Substitutions in a minibinder against phosphoribosylpyrophosphate synthetase

The target was phosphoribosylpyrophosphate synthetase from Mucilaginibacter.

Target sequence: MKSSYHSKTDAIIDLQERGYDHDFILNNECLHCVQQSQLVCPDDFEVTEAYRFDGKKKMCDNYVIYAIRLLNNDIKGILMTPYSTLTKGLSIHLWSKLAAYLK

Starting binder sequence: MTKEEKAKEKRLKLRVAFLRINAGLYASVFSYNKKTGKYEQPGEPYDEEALRKIMAEEKESILEDLGDNPEEYSKDIDELYENQLKKLKQ

The two are predicted to dock like this:
């Protein structure tokens, strides 16, 4: 596991080469796996890696890239989300899974 | 670079753009509320004009991240945004 990447693009390229070829979208209670068209509850995935990146402009909005592995099938993928989303609007269970990697 | 390698690079960069677009829309807008006509998230809802301003700023940042030839991706990013906005309204 790398301690950091220089860019979001570099992180995504490296993760894809390591088998993280699915895309996840965050909602307030679950992940949505784009390729499988399925919701993934917090109990059904684990975070294997997390990387934080600063915004490039005056904005303070940072992004986090999570490497996600599903527990019920060996699917791996990427969740990219602004840091501000992690501090707002998530269920407690989903937040507890994702926030542990921010500190 | 071969033609095949160039096409692979473009597909990868569009995946990065797709991830960023959905992060921005989903993080800023959890769902479209047909009753109010606004895009909702925890806190203050967005009207269409406010959301599109955020999208334009994020598109500029995405193009900067993709590297040397931003014009090559601009139309594709517009299409990705419109497709995801359409899904939010369904």
């Amino acid at each position: 596991m790398k301690s950091s990447y220089h860019s979001k693009t570099d992180a995504i390229i490296d993760l894809q080469e390591r088998g993280y070829d699915h895309d996840f979208i965050l909602n307030n209670e679950c992940l949505h796996c784009v390729q499988q068209s399925q919701l993934v509850c917090p109990d059904d995935f684990e975070v294997t890696e997390a990387y934080r990146f600063d915004g490039k402009k005056k904005m303070c909005d940072n992004y986090v890239i999570y490497a996600i592995r599903l527990l019920n099938n060996d699917i791996k993928g990427i969740l990219m989300t602004p840091y501000s989303t992690l501090t707002k609007g998530l269920s407690i269970h989903l937040w507890s899974k994702l926030a542990a990697y921010l500190k | 670079m071969t033609k095949e390698e160039k096409a692979k690079e473009k597909r990868l960069k569009l995946r990065v753009a797709f991830l960023r677009i959905n992060a921005g829309l989903y993080a800023s807008v959890f769902s479209y509320n047909k009753k109010t006509g606004k895009y909702e998230q925890p806190g203050e809802p967005y009207d269409e004009e406010a959301l599109r301003k955020i999208m334009a700023e994020e598109k500029e940042s995405i193009l900067e991240d993709l590297g040397d030839n931003p014009e090559e991706y601009s139309k594709d990013i517009d299409e990705l945004y419109e497709n995801q906005l359409k899904k939010l309204k369904q």

Every structure here was computed, and every binding outcome is a prediction from the modelled interface, not a measurement.

Round 1 applied R15H+R20A+E58Q to the starting binder, the first parent sequence, and was predicted to diminish binding. In the binder's first helix, R15 had formed a salt bridge with target D23 and hydrogen bonds to Q16 and the backbone of Y20 and H22. Binder R20 had rested against target K8 and M80, while E58, in the second helix, had hydrogen bonded to target Y63. The variant could not be placed reliably, perhaps because histidine lacks arginine's reach and dependable charge.

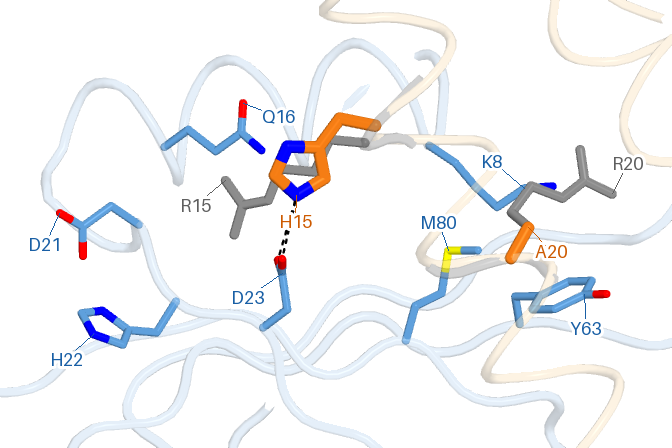
Binder R15H and R20A near target K8, D23 and M80, with old side chains gray, new ones orange and target residues blue. In every panel, a dashed line is a polar contact in that particular model; only those that persist from model to model count as bonds in the text.

Round 2, L12K+P42S+L85I, left predicted binding about the same, and the parent sequence stayed. In the first helix, binder K12 kept leucine's contact with target I13 and added a backbone hydrogen bond with Q16 and a salt bridge to E17. Exposed salt bridges compete with water, which may have limited the benefit. Binder S42 and I85 made no lasting target contact.

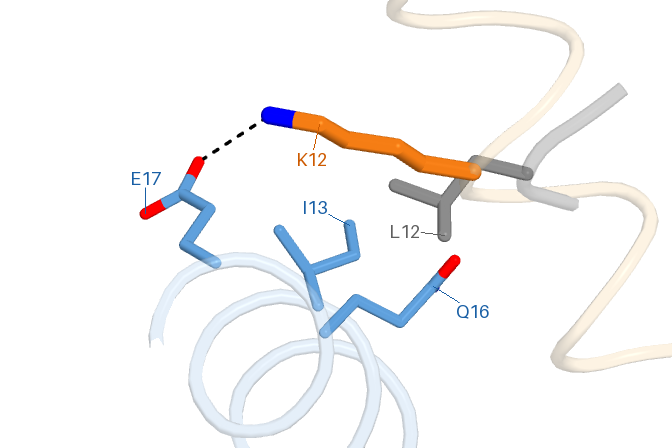
Binder L12K beside target I13, Q16 and E17.

In round 3, R15H+E58R+N83D brought a large predicted loss. The substitutions removed the binder arginine that had paired with target D23 and reversed the charge facing target Y63. Binder N83, in the third helix, had not engaged the target. With no dependable model of the complex, the effects could not be separated.

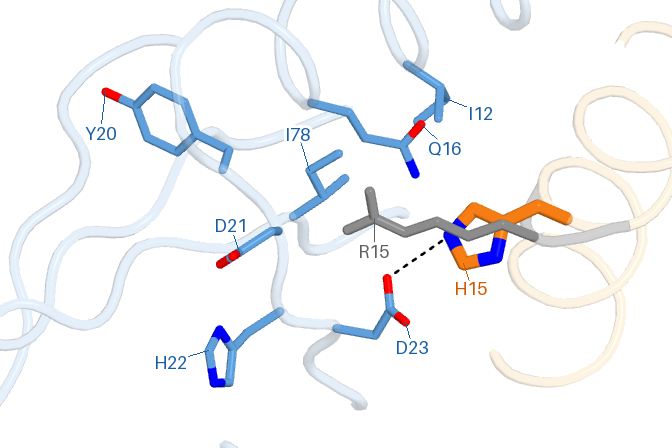
Binder R15H among target Q16, Y20, H22 and D23.

Round 4, L12V+R15I, came out behind in the prediction. Valine shortened the binder side chain that had met target I13, and isoleucine could offer neither a charge to target D23 nor side-chain hydrogen bonds to the nearby backbone. That mismatch is a plausible cause, though the binder's placement was uncertain.

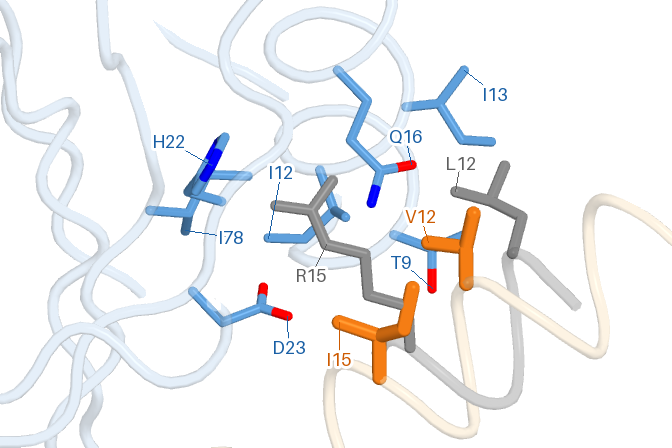
Binder R15I and L12V near target I13, Q16 and D23.

Round 5 tried L12K+R20M, with no appreciable change in predicted binding. Binder K12 again paired with target E17. Binder M20 preserved the contacts with target K8 and M80 while removing a positive charge beside that lysine. These contacts looked favorable and did not explain the even result, and neither substitution was kept in this round.

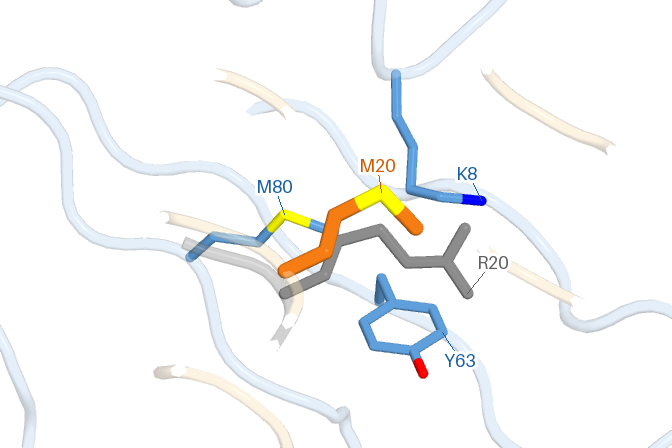
Binder R20M beside target K8, Y63 and M80.

With R15Q+A23L+E58A in round 6, the modelled interaction got much weaker. Glutamine could not reproduce the salt bridge to target D23, nor alanine the hydrogen bond to target Y63. Binder A23 had sat against target M80 and P82, where leucine may have been too bulky, but no trustworthy arrangement emerged to confirm this.

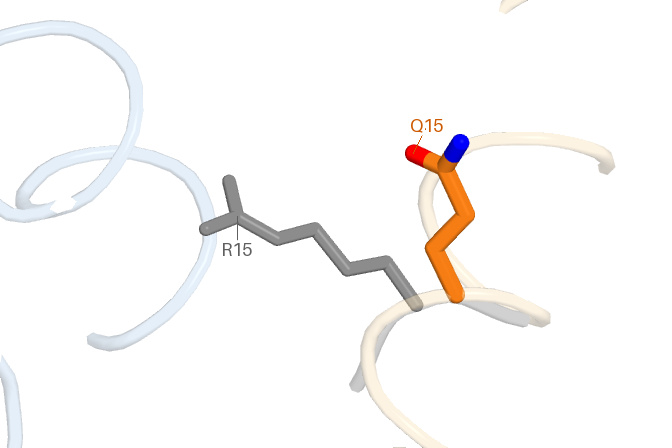
Binder R15Q, with the old binder laid onto the new pose and no target residue close enough to draw.

Round 7, R15M+F18Y, gave a predicted loss. Methionine retains much of arginine's length but none of its charge, hinting that reach alone was not enough at binder position 15. Tyrosine also added a hydroxyl to the binder ring that had lain against target D23 and V34. The new contacts could not be established.

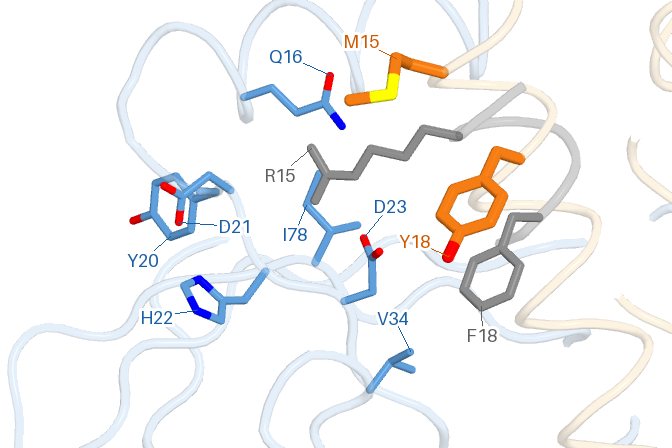
Binder R15M and F18Y near target Q16, D23 and V34.

Round 8 combined L12F+L19M+N22D and was predicted to diminish binding sharply. Binder L19 had nestled among target I12, D23, I78 and M80, a mostly hydrophobic patch that may suit leucine's compact shape. The other substitutions put a ring where the binder had met target I13 and a negative charge where it had met I25. The model was too uncertain to single out any of them.

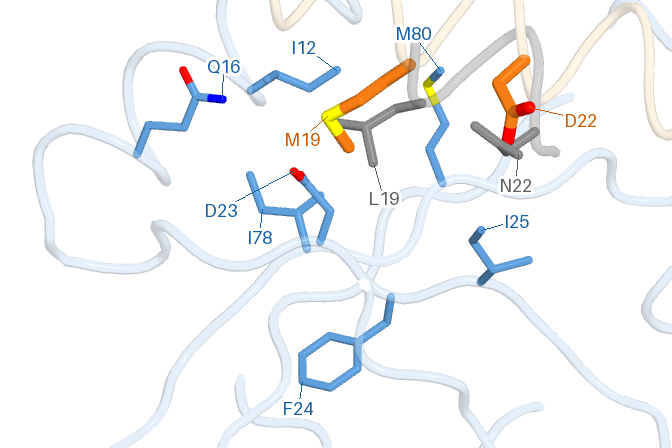
Binder L19M and N22D among target I12, I25, I78 and M80.

In round 9, F18V+F30T+D65W fell behind the parent sequence in the prediction. The binder gave up the ring against target D23 and V34, along with the second-helix aspartate that had formed a salt bridge with target K8. Binder F30, in a strand, had made no persistent contact. Lost packing or lost charge pairing could have mattered, but the variant's position was unresolved.

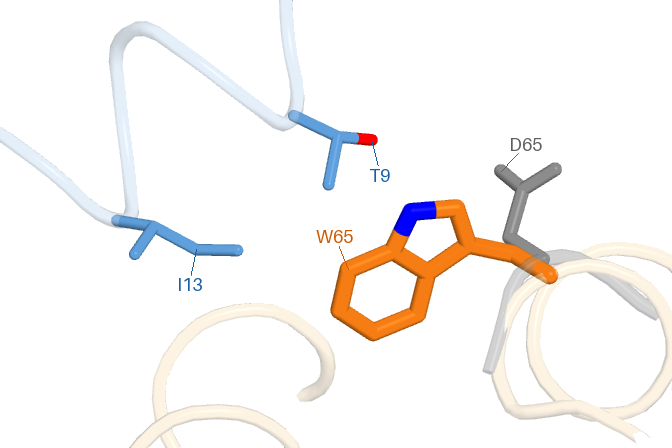
Binder D65W near target T9 and I13, with the old binder laid onto the new pose.

Round 10, A27Y+E58Y+D65R, produced a large predicted loss. Binder A27 had fitted against target P82 and T85, where tyrosine might crowd the surface, and arginine at binder position 65 might repel target K8. The glutamate that had bonded to target Y63 was also gone. No reliable complex was available to check these ideas.

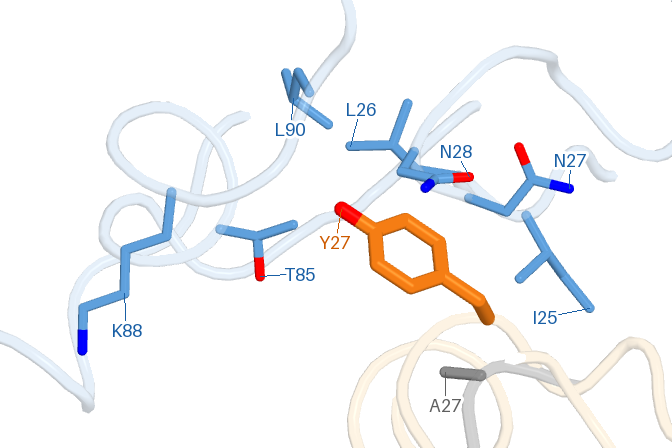
Binder A27Y near target I25, N27 and T85, with the old binder superimposed on the new pose.

Round 11, L12K+Y26A, was predicted to boost binding greatly and became the parent sequence. In the first helix, binder Y26 had leaned on target I25, L26 and N27. The binder now shifted, A26 met target P82, and binder D65 gained a hydrogen bond to target T9. Binder K12 engaged target Q16 and E17. The smaller residue may have let the helix settle more favorably. Since L12K had appeared earlier without a gain, Y26A or the combination was probably responsible, though Y26A was not tested alone.

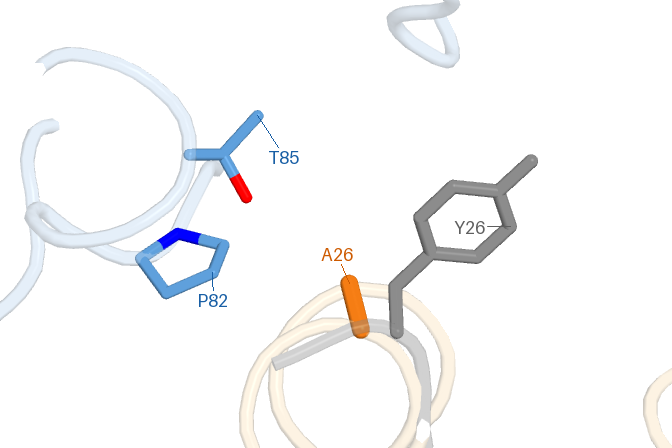
Binder Y26A beside target P82 and T85, with the old binder laid onto the new pose.

Round 12 made R15I+V16I+F18Y in the new parent sequence and came out far behind in the prediction. Isoleucine again removed the binder's polar links around target D23. Binder V16 had fitted against target T9, I12 and I13, and binder F18 against target D23, I25 and V34, so enlarging them may have added strain. How the variant would sit remained unclear.

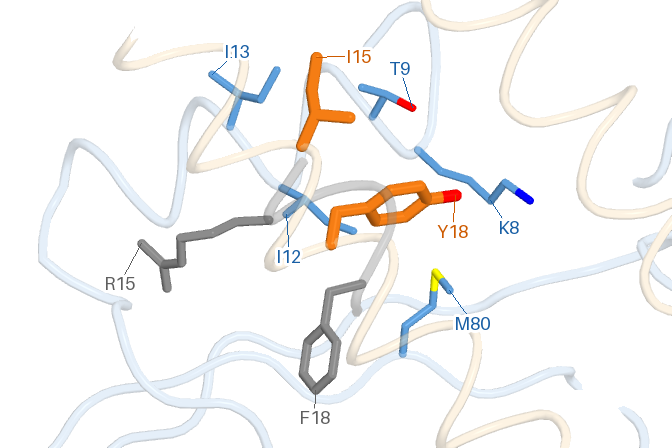
Binder R15I and F18Y with target K8, I12 and M80, the old binder overlaid on the new pose.

In round 13, A23K+G24A made the modelled interaction much weaker. Binder A23 had lain against target Y63 and M80, while G24 had only grazed that tyrosine. A long, charged lysine probably suited this close, largely nonpolar contact poorly, although the geometry was uncertain and G24A could have contributed.

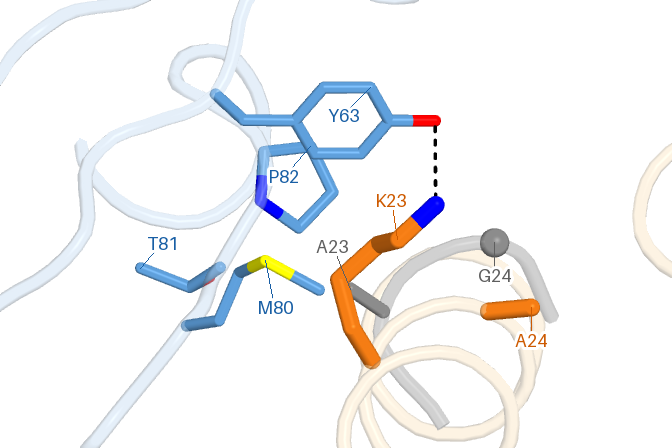
Binder A23K and G24A beside target Y63, M80 and P82.

Round 14, K12R+R15H+R20S, led to a steep predicted loss. Binder R12 kept the salt bridge to target E17 but lost contact with Q16. Binder H15 merely brushed target Q16 and D23, without arginine's salt bridge or hydrogen bonds, and S20 scarcely reached target M80. A new salt bridge from binder D65 to target K8 evidently did not compensate.

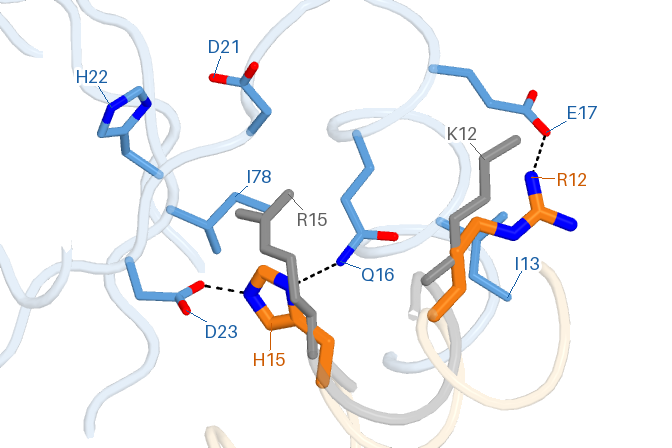
Binder R15H and K12R near target Q16, E17 and D23.

Round 15 tested K12N+A23W, which was predicted to diminish binding greatly. Neutral asparagine could not maintain the salt bridge to target E17, and tryptophan was probably too large for the space beside target Y63 and M80. Like the leucine and lysine variants at binder position 23, this one had no dependable placement.

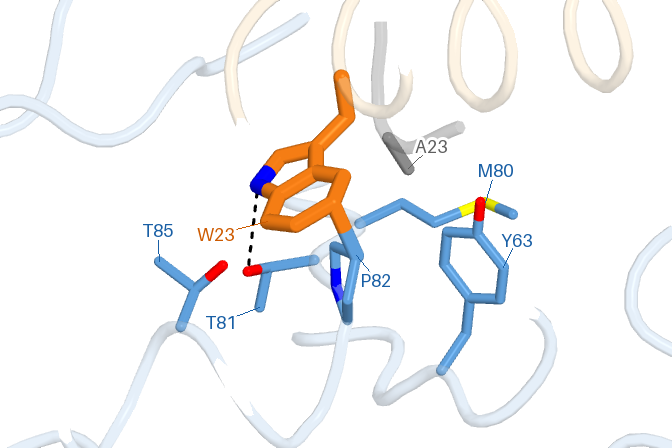
Binder A23W among target Y63, M80, T81 and P82.

With L19Y+I54M, round 16 finished far behind in the prediction. Binder Y19 retained leucine's neighbors and added hydrogen bonds to target D23 and the backbone of I78, while binder M54 stayed out of the interface. However, binder F18, R20 and N22 lost their respective contacts with target V34, M80 and I25. The larger ring may have made its new bonds at the expense of the surrounding fit.

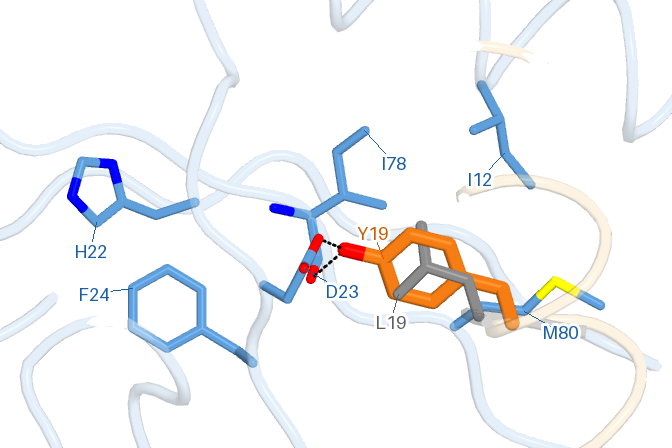
Binder L19Y among target I12, D23, I78 and M80.

Round 17, R20M+G24Y+L80I, yielded a predicted gain and became the parent sequence. Where glycine had offered almost no surface, binder Y24 lay against target M59, Y63 and M80. Binder M20 met target K8 and M80 without arginine's like charge, and binder I80, in the third helix, made no lasting contact. Covering this nonpolar patch plausibly outweighed the contacts lost between binder L19 and target M80 and between binder N22 and target I25, though no substitution was isolated.

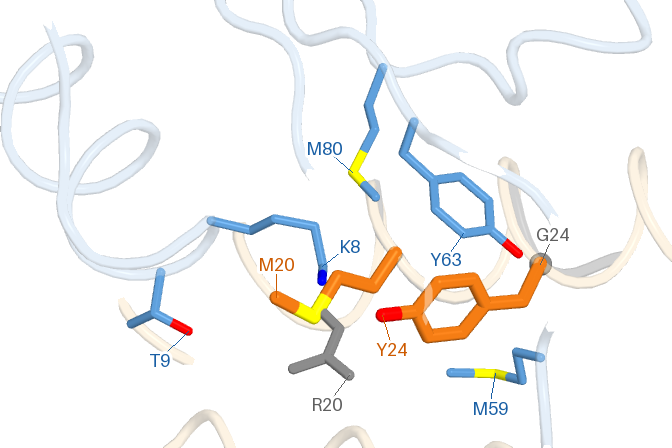
Binder R20M and G24Y beside target K8, M59, Y63 and M80.

In round 18, Y24R+F30W+D65E weakened the modelled interaction. Binder R24 hydrogen bonded to target Y63 but gave up tyrosine's packing, and W30 lost the contact that F30 by then made with target K88. Binder E65 gained hydrogen bonds around target K8 and T9 but dropped a salt bridge to K56. The added polar bonds apparently did not repay these losses.

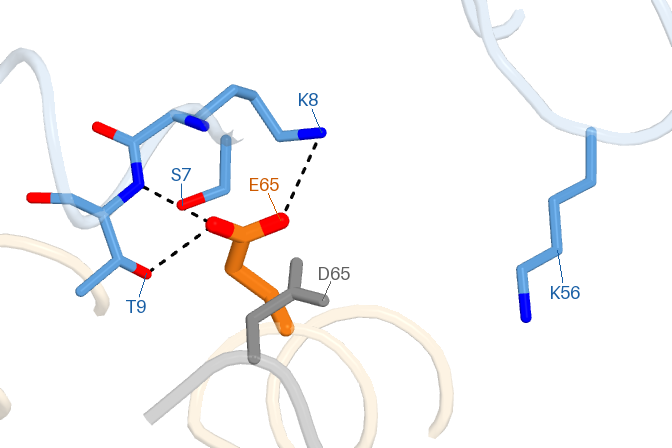
Binder D65E near target K8, T9 and K56.

Round 19, K12F+F30W+E64L, resulted in a large predicted loss. Binder F12 touched target I13 and Q16 but could not pair with E17, and L64 removed a second-helix salt bridge to target K56. The binder shifted, its W30 meeting target N28 and G89 and its Y24 parting from target M59. Losing the charge pairs may have loosened the original seating.

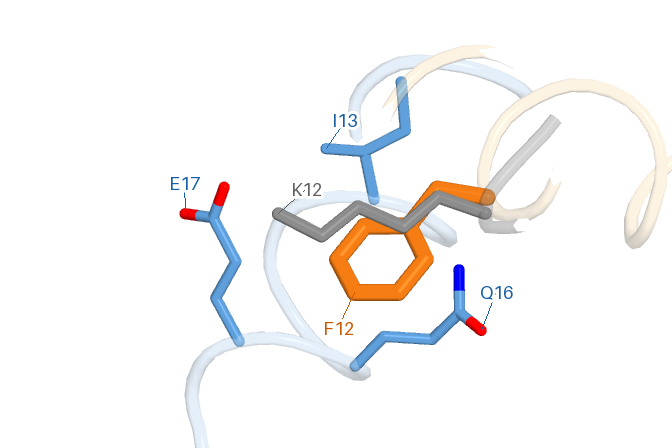
Binder K12F beside target I13, Q16 and E17.

The best design came from round 17. It carried L12K+R20M+G24Y+Y26A+L80I, had a confidently modelled interface and was predicted to bind much better than the starting binder.

Final binder sequence: MTKEEKAKEKRKKLRVAFLMINAYLAASVFSYNKKTGKYEQPGEPYDEEALRKIMAEEKESILEDLGDNPEEYSKDIDEIYENQLKKLKQ

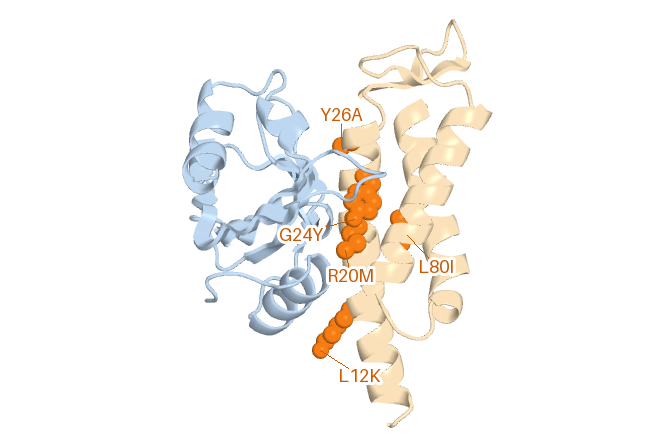
The whole final complex, with the target pale blue, the binder pale orange and side chains that differ from the start as orange spheres.

For this target, the predictions favor a binder whose first helix combines a polar anchor with close hydrophobic packing. The likely anchor is arginine at position 15, reaching target D23 and the backbone of Y20 and H22. Every variant that replaced it fell behind, although each carried other substitutions too. Around it, the favored binder has V16 against target I12 and I13, F18 against target V34, and L19 against target I12 and I78. Methionine at binder position 20 and tyrosine at 24 cover the surface around target M80, while alanines at 23, 26 and 27 appear to let the helix lie close to target Y63 and P82.

At the edges, the predictions favor complementary charges: binder K12 facing target E17, and binder E64 and D65 facing target K56, with D65 also reaching target K8. They argue against removing or reversing those charges, replacing binder R15, or adding bulk at binder positions 19 and 23. Extra hydrogen bonds were no assurance of a predicted gain when the packing around them suffered.